# A nanobody on the helical face of a cyanobacterial DUF2605 protein

The starting design was a nanobody (VHH) that lay across the helices of a DUF2605 domain-containing protein from Cyanobacteriota, touching them with all three CDR loops and part of its framework. The structures here were modeled, so every effect on binding should be read as a prediction rather than a measurement.

Target sequence: MPPDHPDNEADTQATLLAQVLSPLLDDFQYWFQRSLTLLEAGPLQGTSAEDQAKLLTRVQQAMAETQTAASLLAVTDGQVGVDPAQVMHWHALVAECWVVARRHRSLSS

Starting nanobody: DVQLVESGGGLVQAGGSLRLSCAASGFTISDYYMYWGRQAPGKGREWVSGINPYGGRPAYASSVKGRFTISRDNAKNTLYLQMNNLKPEDTALYYCARLTFYSDGNKLLLYWGQGTQVTVSS

Structure prediction before any mutation:
């Protein structure tokens, strides 16, 4: 198969997403769980209480969404996919949680 | 330009080992989900392993778990796949890939390298 040609991207996306969705969703759930643990442990340095509460709610919802997607994928043997827009949203949220966590750690030392 | 160049393939006896390399240019591998996939002759492409941008938690297909190890060296901008206890069914063209997020249409795409051949003789 020739690499990096544009006509391979549509076939590659469909095939690969069907195969990688489970480990990808597991990775999102892992990072969301770590984020929940941090957000629930106490006030974060460098983040207002209001912003921390809003982020906590968003992560709780994303955790529920990824759990639902993982369950549907499992019971349908991979026949149910996930909207790419949803994956982009979860990825952006994980990145936001990392920024908040790094800021907290740097200010707490 | 984004480029992924795989190397390290070859002919090896069953039970042997190889280490594949994927040299990346045009982007920083630590910013992306990176994957190895493979395609045996006459078969469809199969996901093999993946590594996230955040650190640790490699994932593996059940057929290779315990035998293959994905890793990366951020200083060399290079992804690796250590393959141990190779079996004839591991014979395939091996590709690395980058998962790409596009903002203009909320698209997910994999960008593949050209591949490196691994042949495992019995």
């Amino acid at each position: 198969m020739p690499p990096d040609h544009p006509d391979n991207e549509a076939d590659t996306q469909a095939t690969l997403l069907a195969q990688v969705l489970s480990p990808l969703l597991d990775d999102f759930q892992y990072w969301f769980q770590r984020s929940l643990t941090l957000l629930e442990a106490g006030p974060l340095q460098g983040t207002s209480a209001e912003d921390q509460a809003k982020l906590l709610t968003r992560v709780q919802q994303a955790m529920a969404e990824t759990q639902t997607a993982a369950s549907l994928l499992a019971v349908t043997d991979g026949q149910v996919g996930v909207d790419p827009a949803q994956v982009m949203h979860w990825h952006a949220l994980v990145a936001e949680c990392w920024v908040v966590a790094r800021r907290h750690r740097s200010l707490s030392s | 330009d984004v480029q992924l160049v795989e190397s390290g393939g070859g002919l090896v006896q069953a039970g042997g080992s190889l280490r594949l390399s994927c040299a990346a240019s045009g982007f920083t591998i630590s910013d992306y989900y990176m994957y190895w996939g493979r395609q045996a002759p006459g078969k469809g492409r199969e996901w093999v392993s993946g590594i996230n941008p955040y650190g640790g938690r490699p994932a593996y297909a059940s057929s290779v778990k315990g035998r293959f190890t994905i890793s990366r060296d951020n200083a060399k901008n290079t992804l690796y796949l250590q393959m141990n206890n190779l079996k004839p069914e591991d014979t395939a063209l091996y590709y690395c890939a980058r998962l790409t997020f596009y903002s203009d249409g909320n698209k997910l795409l994999l960008y593949w390298g050209q591949g490196t051949q691994v042949t495992v003789s019995s």

Numbering runs sequentially along each chain, without an antibody scheme. The binder's Tyr33, Asn52 and Arg57 converged on target Asp27. Nearby, binder Tyr54 lay against target Trp31, Val94 and Trp98. CDR3 covered the target from Pro84 to His91 and reached its Gln13, Leu16 and Leu17, while framework Trp47 rested on target Gln19, Val20 and Pro23.

Each step mutated the reference, meaning the best design up to that point.

## CDR2 and CDR3

Step 1, R57N/L108N, gave a far poorer predicted binder than the starting design. Binder Arg57 had formed salt bridges with target Asp26 and Asp27, and binder Leu108 had nestled against target Leu17, Pro84 and Val87. Asparagine supplies neither the charge nor the hydrocarbon surface, so either loss could have mattered. The variant could not be placed reliably.

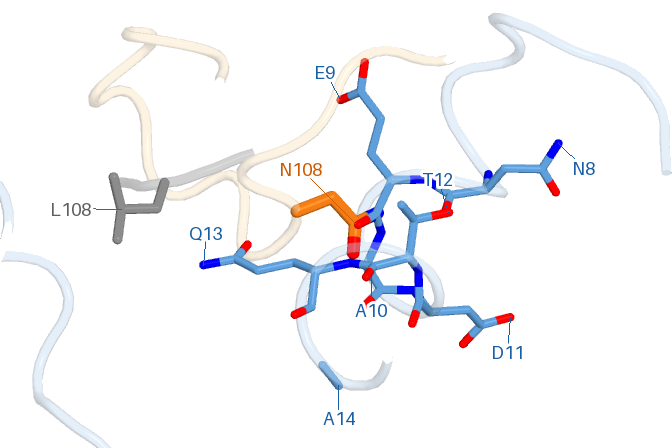
L108N, with the variant laid onto the earlier pose, showing the old side chain in gray, the new in orange and target Asn8 through Ala14 in blue. Here and below, any dashes link polar atoms that lie close in one sampled model; only those that persist from model to model count as bonds in the text.

In step 2, Y54F/D104S was favored by the calculation and became the reference. Binder residue 54 gave up its hydrogen bond to target His91, but the phenyl ring packed against that histidine and Ala95 as well as Trp31, Val94 and Trp98. This largely nonpolar patch plausibly suited a ring without a hydroxyl. Binder Asn106 also gained a hydrogen bond to target Asp83. Binder residue 104 made no lasting contact in either form, although removing its charge may have contributed.

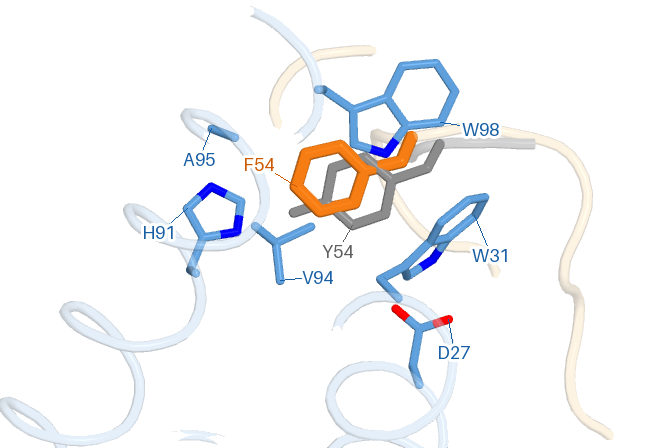
Y54F among target Trp31, His91, Val94, Ala95 and Trp98.

Step 3 tried F54Y/F101H, which was predicted to bind much more weakly. It restored the hydroxyl and put a smaller, more polar ring in place of binder Phe101, which had covered target Pro84, Ala85 and Met88. Poorer hydrophobic packing was a reasonable suspect, but no dependable pose emerged, and the two effects were not separated.

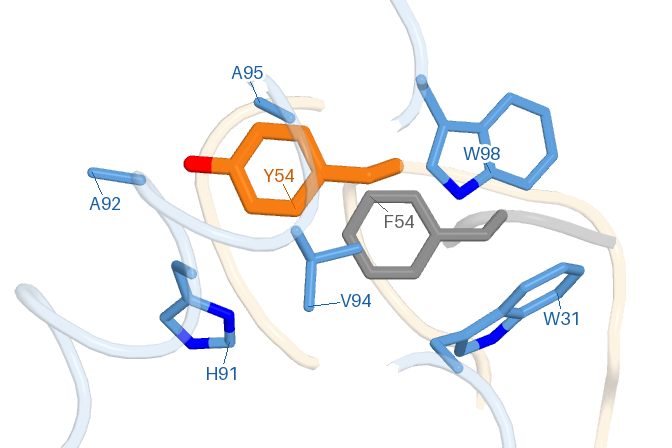
F54Y beside target Trp31, His91, Val94 and Trp98.

N52S alone, in step 4, was predicted to be harmful. Serine kept the hydrogen bond to target Asp27 but lost the packing that the longer asparagine had made there. Farther away, binder Asn106 let go of target Asp83 and Pro84, and binder Phe101 of target Ala85, so the cost may not have been purely local.

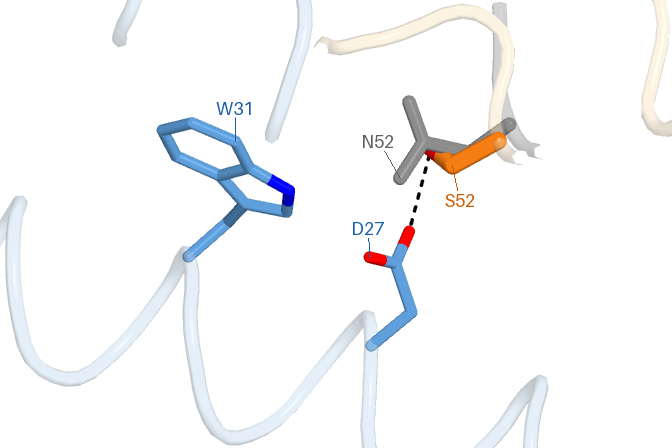
N52S next to target Asp27 and Trp31.

Step 5 combined N52S/G105Y, and this better predicted binder became the reference. Binder Ser52 again hydrogen-bonded to target Asp27, and framework Trp112 gained contact with target Gln13. Since serine alone had been disfavored, the comparison pointed to G105Y. Yet neither glycine nor tyrosine steadily touched the target there. Replacing a flexible glycine may have steadied CDR3, though the contacts did not establish that.

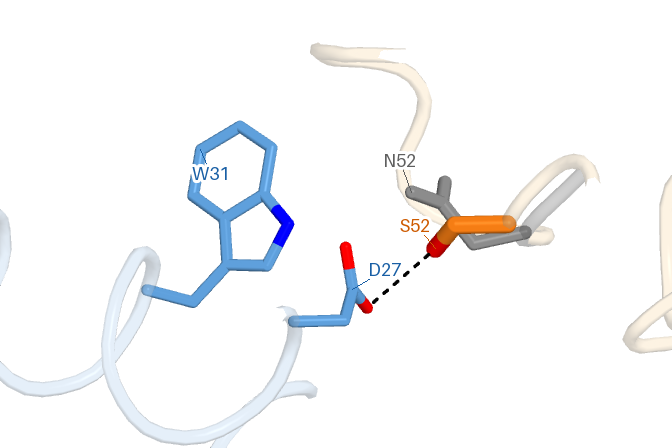
The N52S mutation of N52S/G105Y, with target Asp27 and Trp31.

The calculation strongly disfavored R57A/K107W in step 6. In this reference's model, binder Arg57 leaned on target Tyr30, while binder Lys107 only grazed target Pro84. The variant had no trustworthy pose. Both mutations removed positive charge from a binder facing an acidic target, and the bulky tryptophan may also have been hard to accommodate.

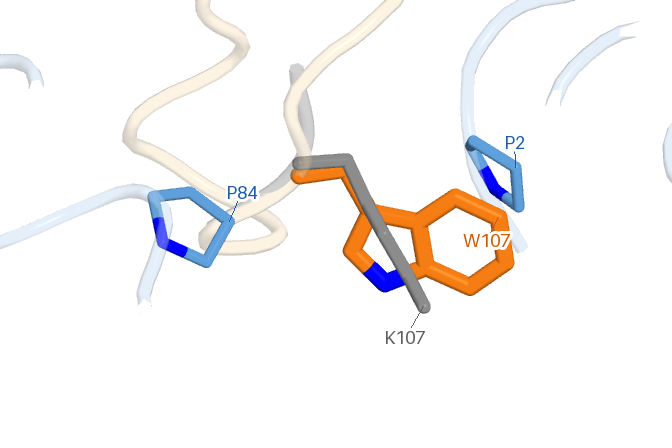
K107W with target Pro2 and Pro84.

## The center of the interface and its flanks

Step 7, Y33L/L99F, was predicted to be very harmful. Binder Tyr33 had lain against target Leu24 and hydrogen-bonded to Asp27, a bond that a leucine side chain cannot make. Binder Leu99 had only brushed target Leu17 and Leu24, but that did not guarantee room for a phenyl ring. With the variant's placement uncertain, a lost bond and crowding both remained possible.

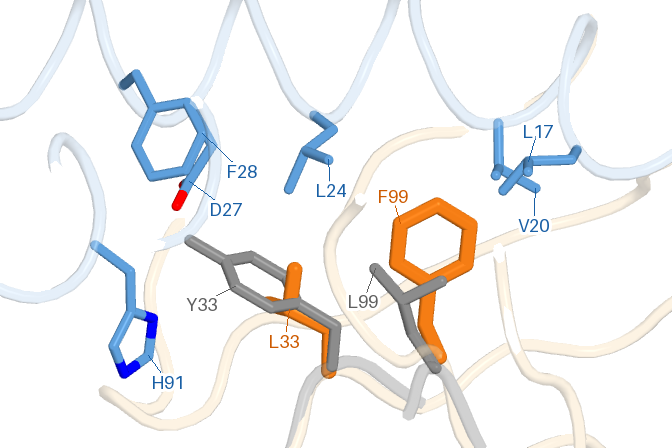
Y33L/L99F laid onto the earlier pose, with target Leu17, Val20, Leu24, Asp27, Phe28 and His91.

With G55Y/L110H in step 8, predicted binding was again much weaker. Binder Tyr55 reached target Trp31 and Trp98, where glycine had made hardly any contact. However, binder Leu110 had packed against target Leu16 and made a backbone hydrogen bond to Gln13, and histidine held neither. The pose shifted, separating binder Phe54 from target Trp31 and Val94 and breaking the bond from binder Tyr33 to target Asp27. The new tyrosine may have competed with its neighbor, or the histidine may have loosened the other flank.

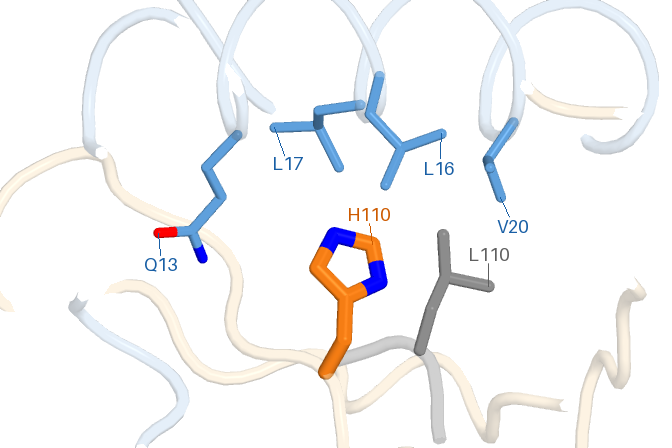
L110H near target Gln13, Leu16, Leu17 and Val20.

F54E/L110I made a far poorer predicted binder in step 9. Of the patch that binder Phe54 had occupied, glutamate touched only target Trp98, and a carboxylate was probably costly in such nonpolar surroundings. Binder Ile110 contacted target Leu16 and Leu17 but lacked the backbone bond to Gln13. Binder Ser52 also lost its bond to target Asp27.

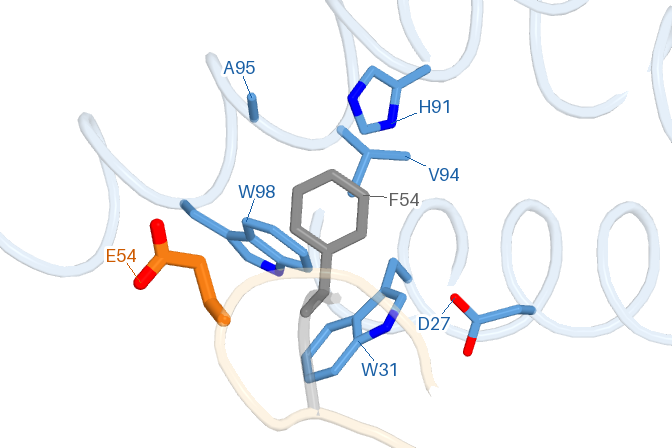
F54E with target Trp31, His91, Val94, Ala95 and Trp98.

## CDR3 and the neighboring loops

Step 10 introduced Y102D, which was predicted to bind more tightly and was carried forward. Neither side chain had a persistent target contact. Elsewhere, binder Leu99 settled against target Leu24, while binder Leu109 eased away from target Gln13. The gain belonged to this lone mutation, but the contacts did not clearly explain it. An effect on the shape of the loop was one possibility.

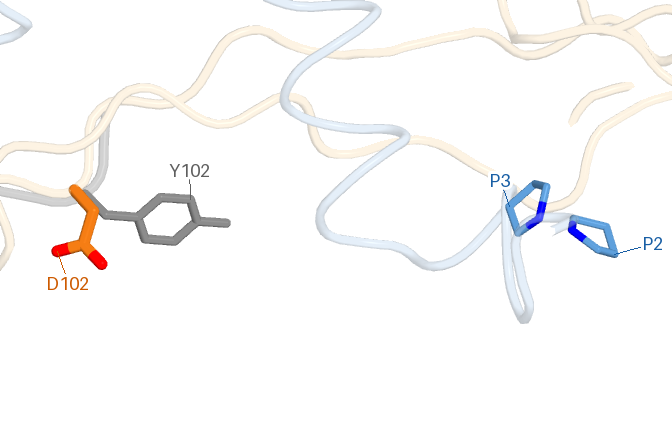
Y102D with target Pro2 and Pro3.

In step 11, R57Y/L108I was heavily disfavored against the new reference. Binder Arg57 had been paired with target Asp26 and Asp27, whereas the neutral tyrosine merely skimmed target Tyr30. Binder Ile108 kept target Pro84 and Val87 but lost Leu17. The nanobody shifted, and its Asn106 lost hydrogen bonds to target Asp83 and the Ala85 backbone. The missing charge seemed the likelier cause, although the altered branching could have added to it.

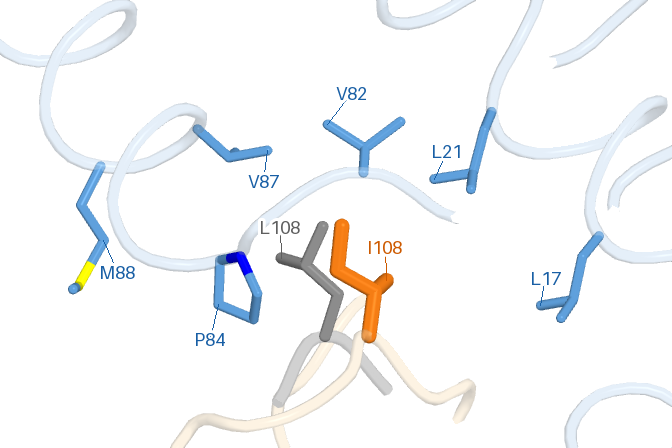
L108I among target Leu17, Leu21, Pro84, Val87 and Met88.

Step 12, Y35N/F101L, was predicted to bind far more weakly. Binder Asn35 still touched target Val20, as tyrosine had, but binder Leu101 retained only target Met88, giving up Pro84 and Ala85. Binder Tyr33 also lost contact with target Phe28 and His91. Both mutations exchanged broad rings for smaller side chains, which probably filled the interface less well.

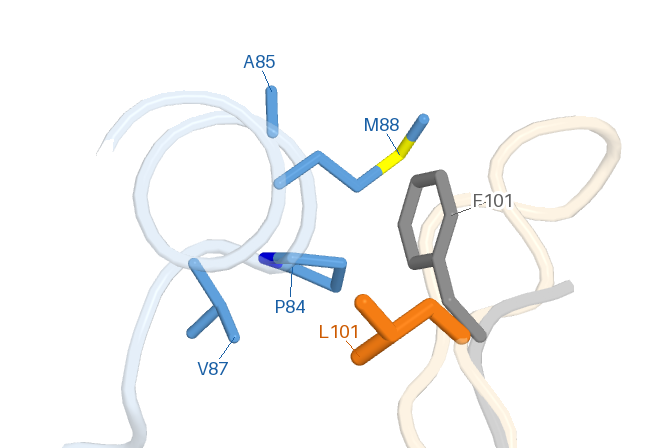
F101L beside target Pro84, Ala85, Val87 and Met88.

For F54I/N106V in step 13, the predicted harm was large. Binder Ile54 kept target Trp31 and Trp98 but lost His91, Val94 and Ala95, along with a backbone hydrogen bond to Trp31. That suggested the patch needed a flat ring's reach as well as hydrophobicity. Binder Val106 scarcely reached target Pro84 and could not replace asparagine's hydrogen bonds to target Asp83 and Ala85. Either change could have accounted for the result.

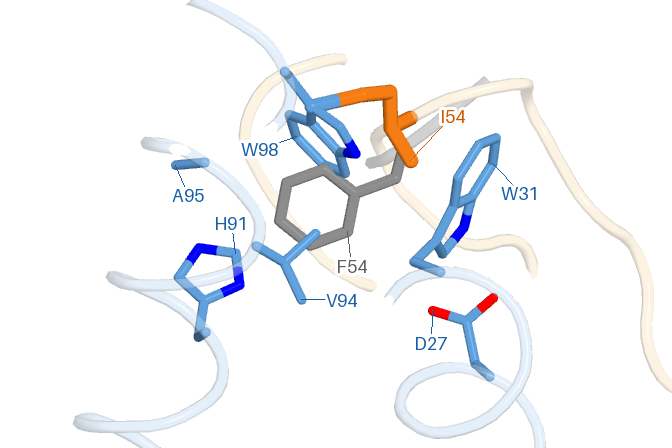
F54I with target Trp31, His91, Val94, Ala95 and Trp98.

## Around the target's Asp26 and Asp27

Step 14 tested Y35L/R57S, a much poorer predicted binder. Leucine preserved the contact with target Val20, but the short, neutral serine kept none of arginine's interactions with target Asp26, Asp27 and Tyr30. The pose moved, and binder Tyr33 came away from target Asp27 and Phe28. Arginine may have helped hold this whole cluster in register, though the smaller residue at binder position 35 could also have allowed the slip.

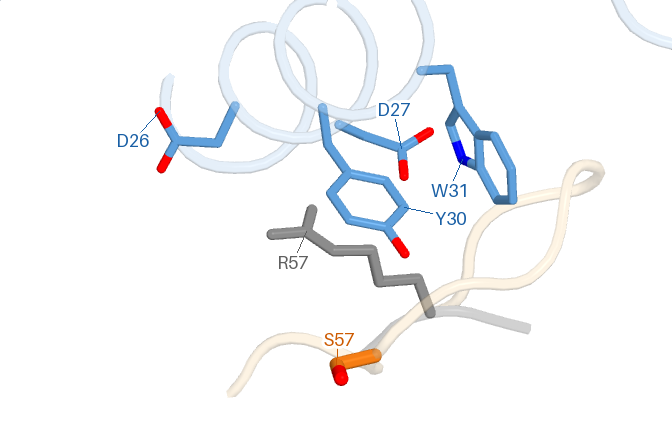
R57S with target Asp26, Asp27, Tyr30 and Trp31.

R57Y/L109S, in step 15, was strongly disfavored by the calculation. Binder Tyr57 made only glancing contact with target Asp27, and the salt bridges were gone. Binder residue 109 was marginal to the interface before and after, although binder Leu99 and Leu108 lost target Leu24 and Leu17, respectively. Every variant lacking Arg57 had fared badly, which implicated its charge and reach, but each also carried another mutation.

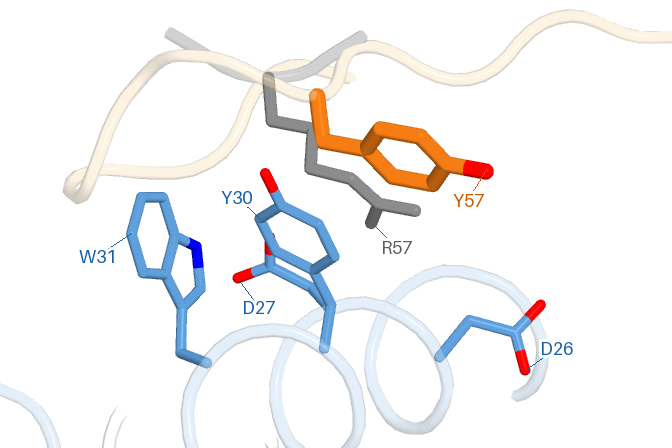
R57Y near target Asp26, Asp27, Tyr30 and Trp31.

Step 16 brought Y33F/L110I, which was predicted to bind much more weakly. Binder Phe33 kept the ring's packing against target Leu24, Asp27, Phe28 and His91 but lost the hydrogen bond to Asp27. Binder Ile110 retained the backbone bond to target Gln13 and the contact with Leu16, and added Leu17. The missing hydroxyl was the most visible explanation. Still, L110I had also appeared in the disfavored step 9, so a cost from its branching could not be excluded.

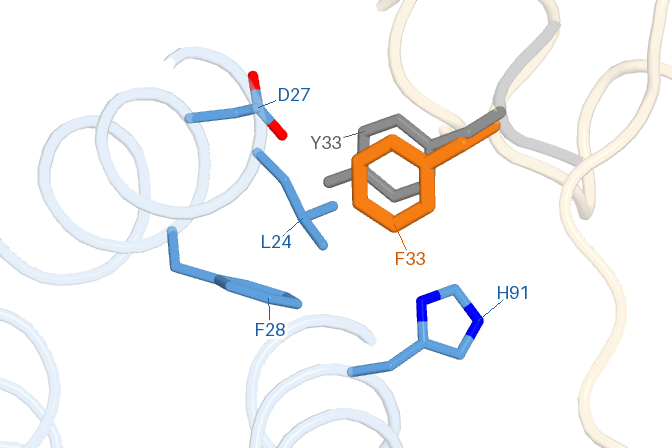
Y33F among target Leu24, Asp27, Phe28 and His91.

## The whole interface

The best design was the one from step 10, carrying N52S/Y54F/Y102D/D104S/G105Y. It was a far better predicted binder than the start, and its interface was modeled with confidence.

Final nanobody: DVQLVESGGGLVQAGGSLRLSCAASGFTISDYYMYWGRQAPGKGREWVSGISPFGGRPAYASSVKGRFTISRDNAKNTLYLQMNNLKPEDTALYYCARLTFDSSYNKLLLYWGQGTQVTVSS

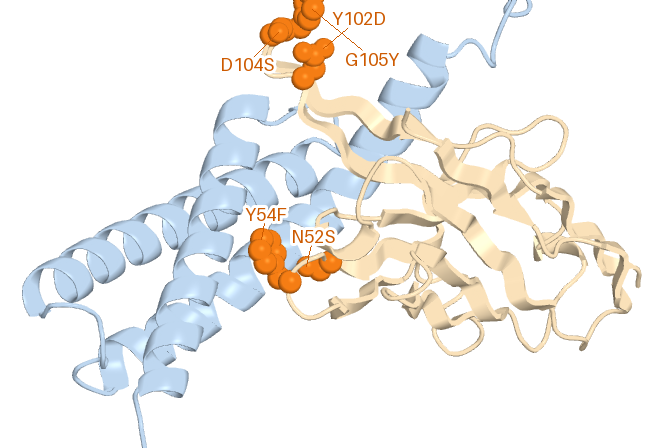
The final complex, with the target in pale blue, the binder in pale orange and side chains that differ from the start as orange spheres.

The predictions favored a binder that met the target's Asp26 and Asp27 with a long, positive Arg57, supported by hydrogen bonds to Asp27 from binder Tyr33 and a small polar residue at position 52. Serine was favored there only alongside G105Y. On the patch framed by target Trp31 and Trp98, they favored the plain aromatic ring of binder Phe54. In CDR3, the preferred design kept aromatic Phe101 against target Met88, hydrogen-bonding Asn106 at target Asp83, and leucines at 108 and 110 against target Leu17 and Leu16. Binder positions 102, 104 and 105, which lacked steady target contact, offered room for change.

The calculation disfavored variants that removed the binder's charge at 57 or hydroxyl at 33, shrank its rings at 35, 54 or 101, or replaced its Asn106, Leu108 or Leu110. Those warnings all came from paired mutations, so they were firmer as a pattern than for any single position: the predictions favored keeping polar partners on the target's aspartates and well-fitted hydrophobic side chains on the surfaces around them.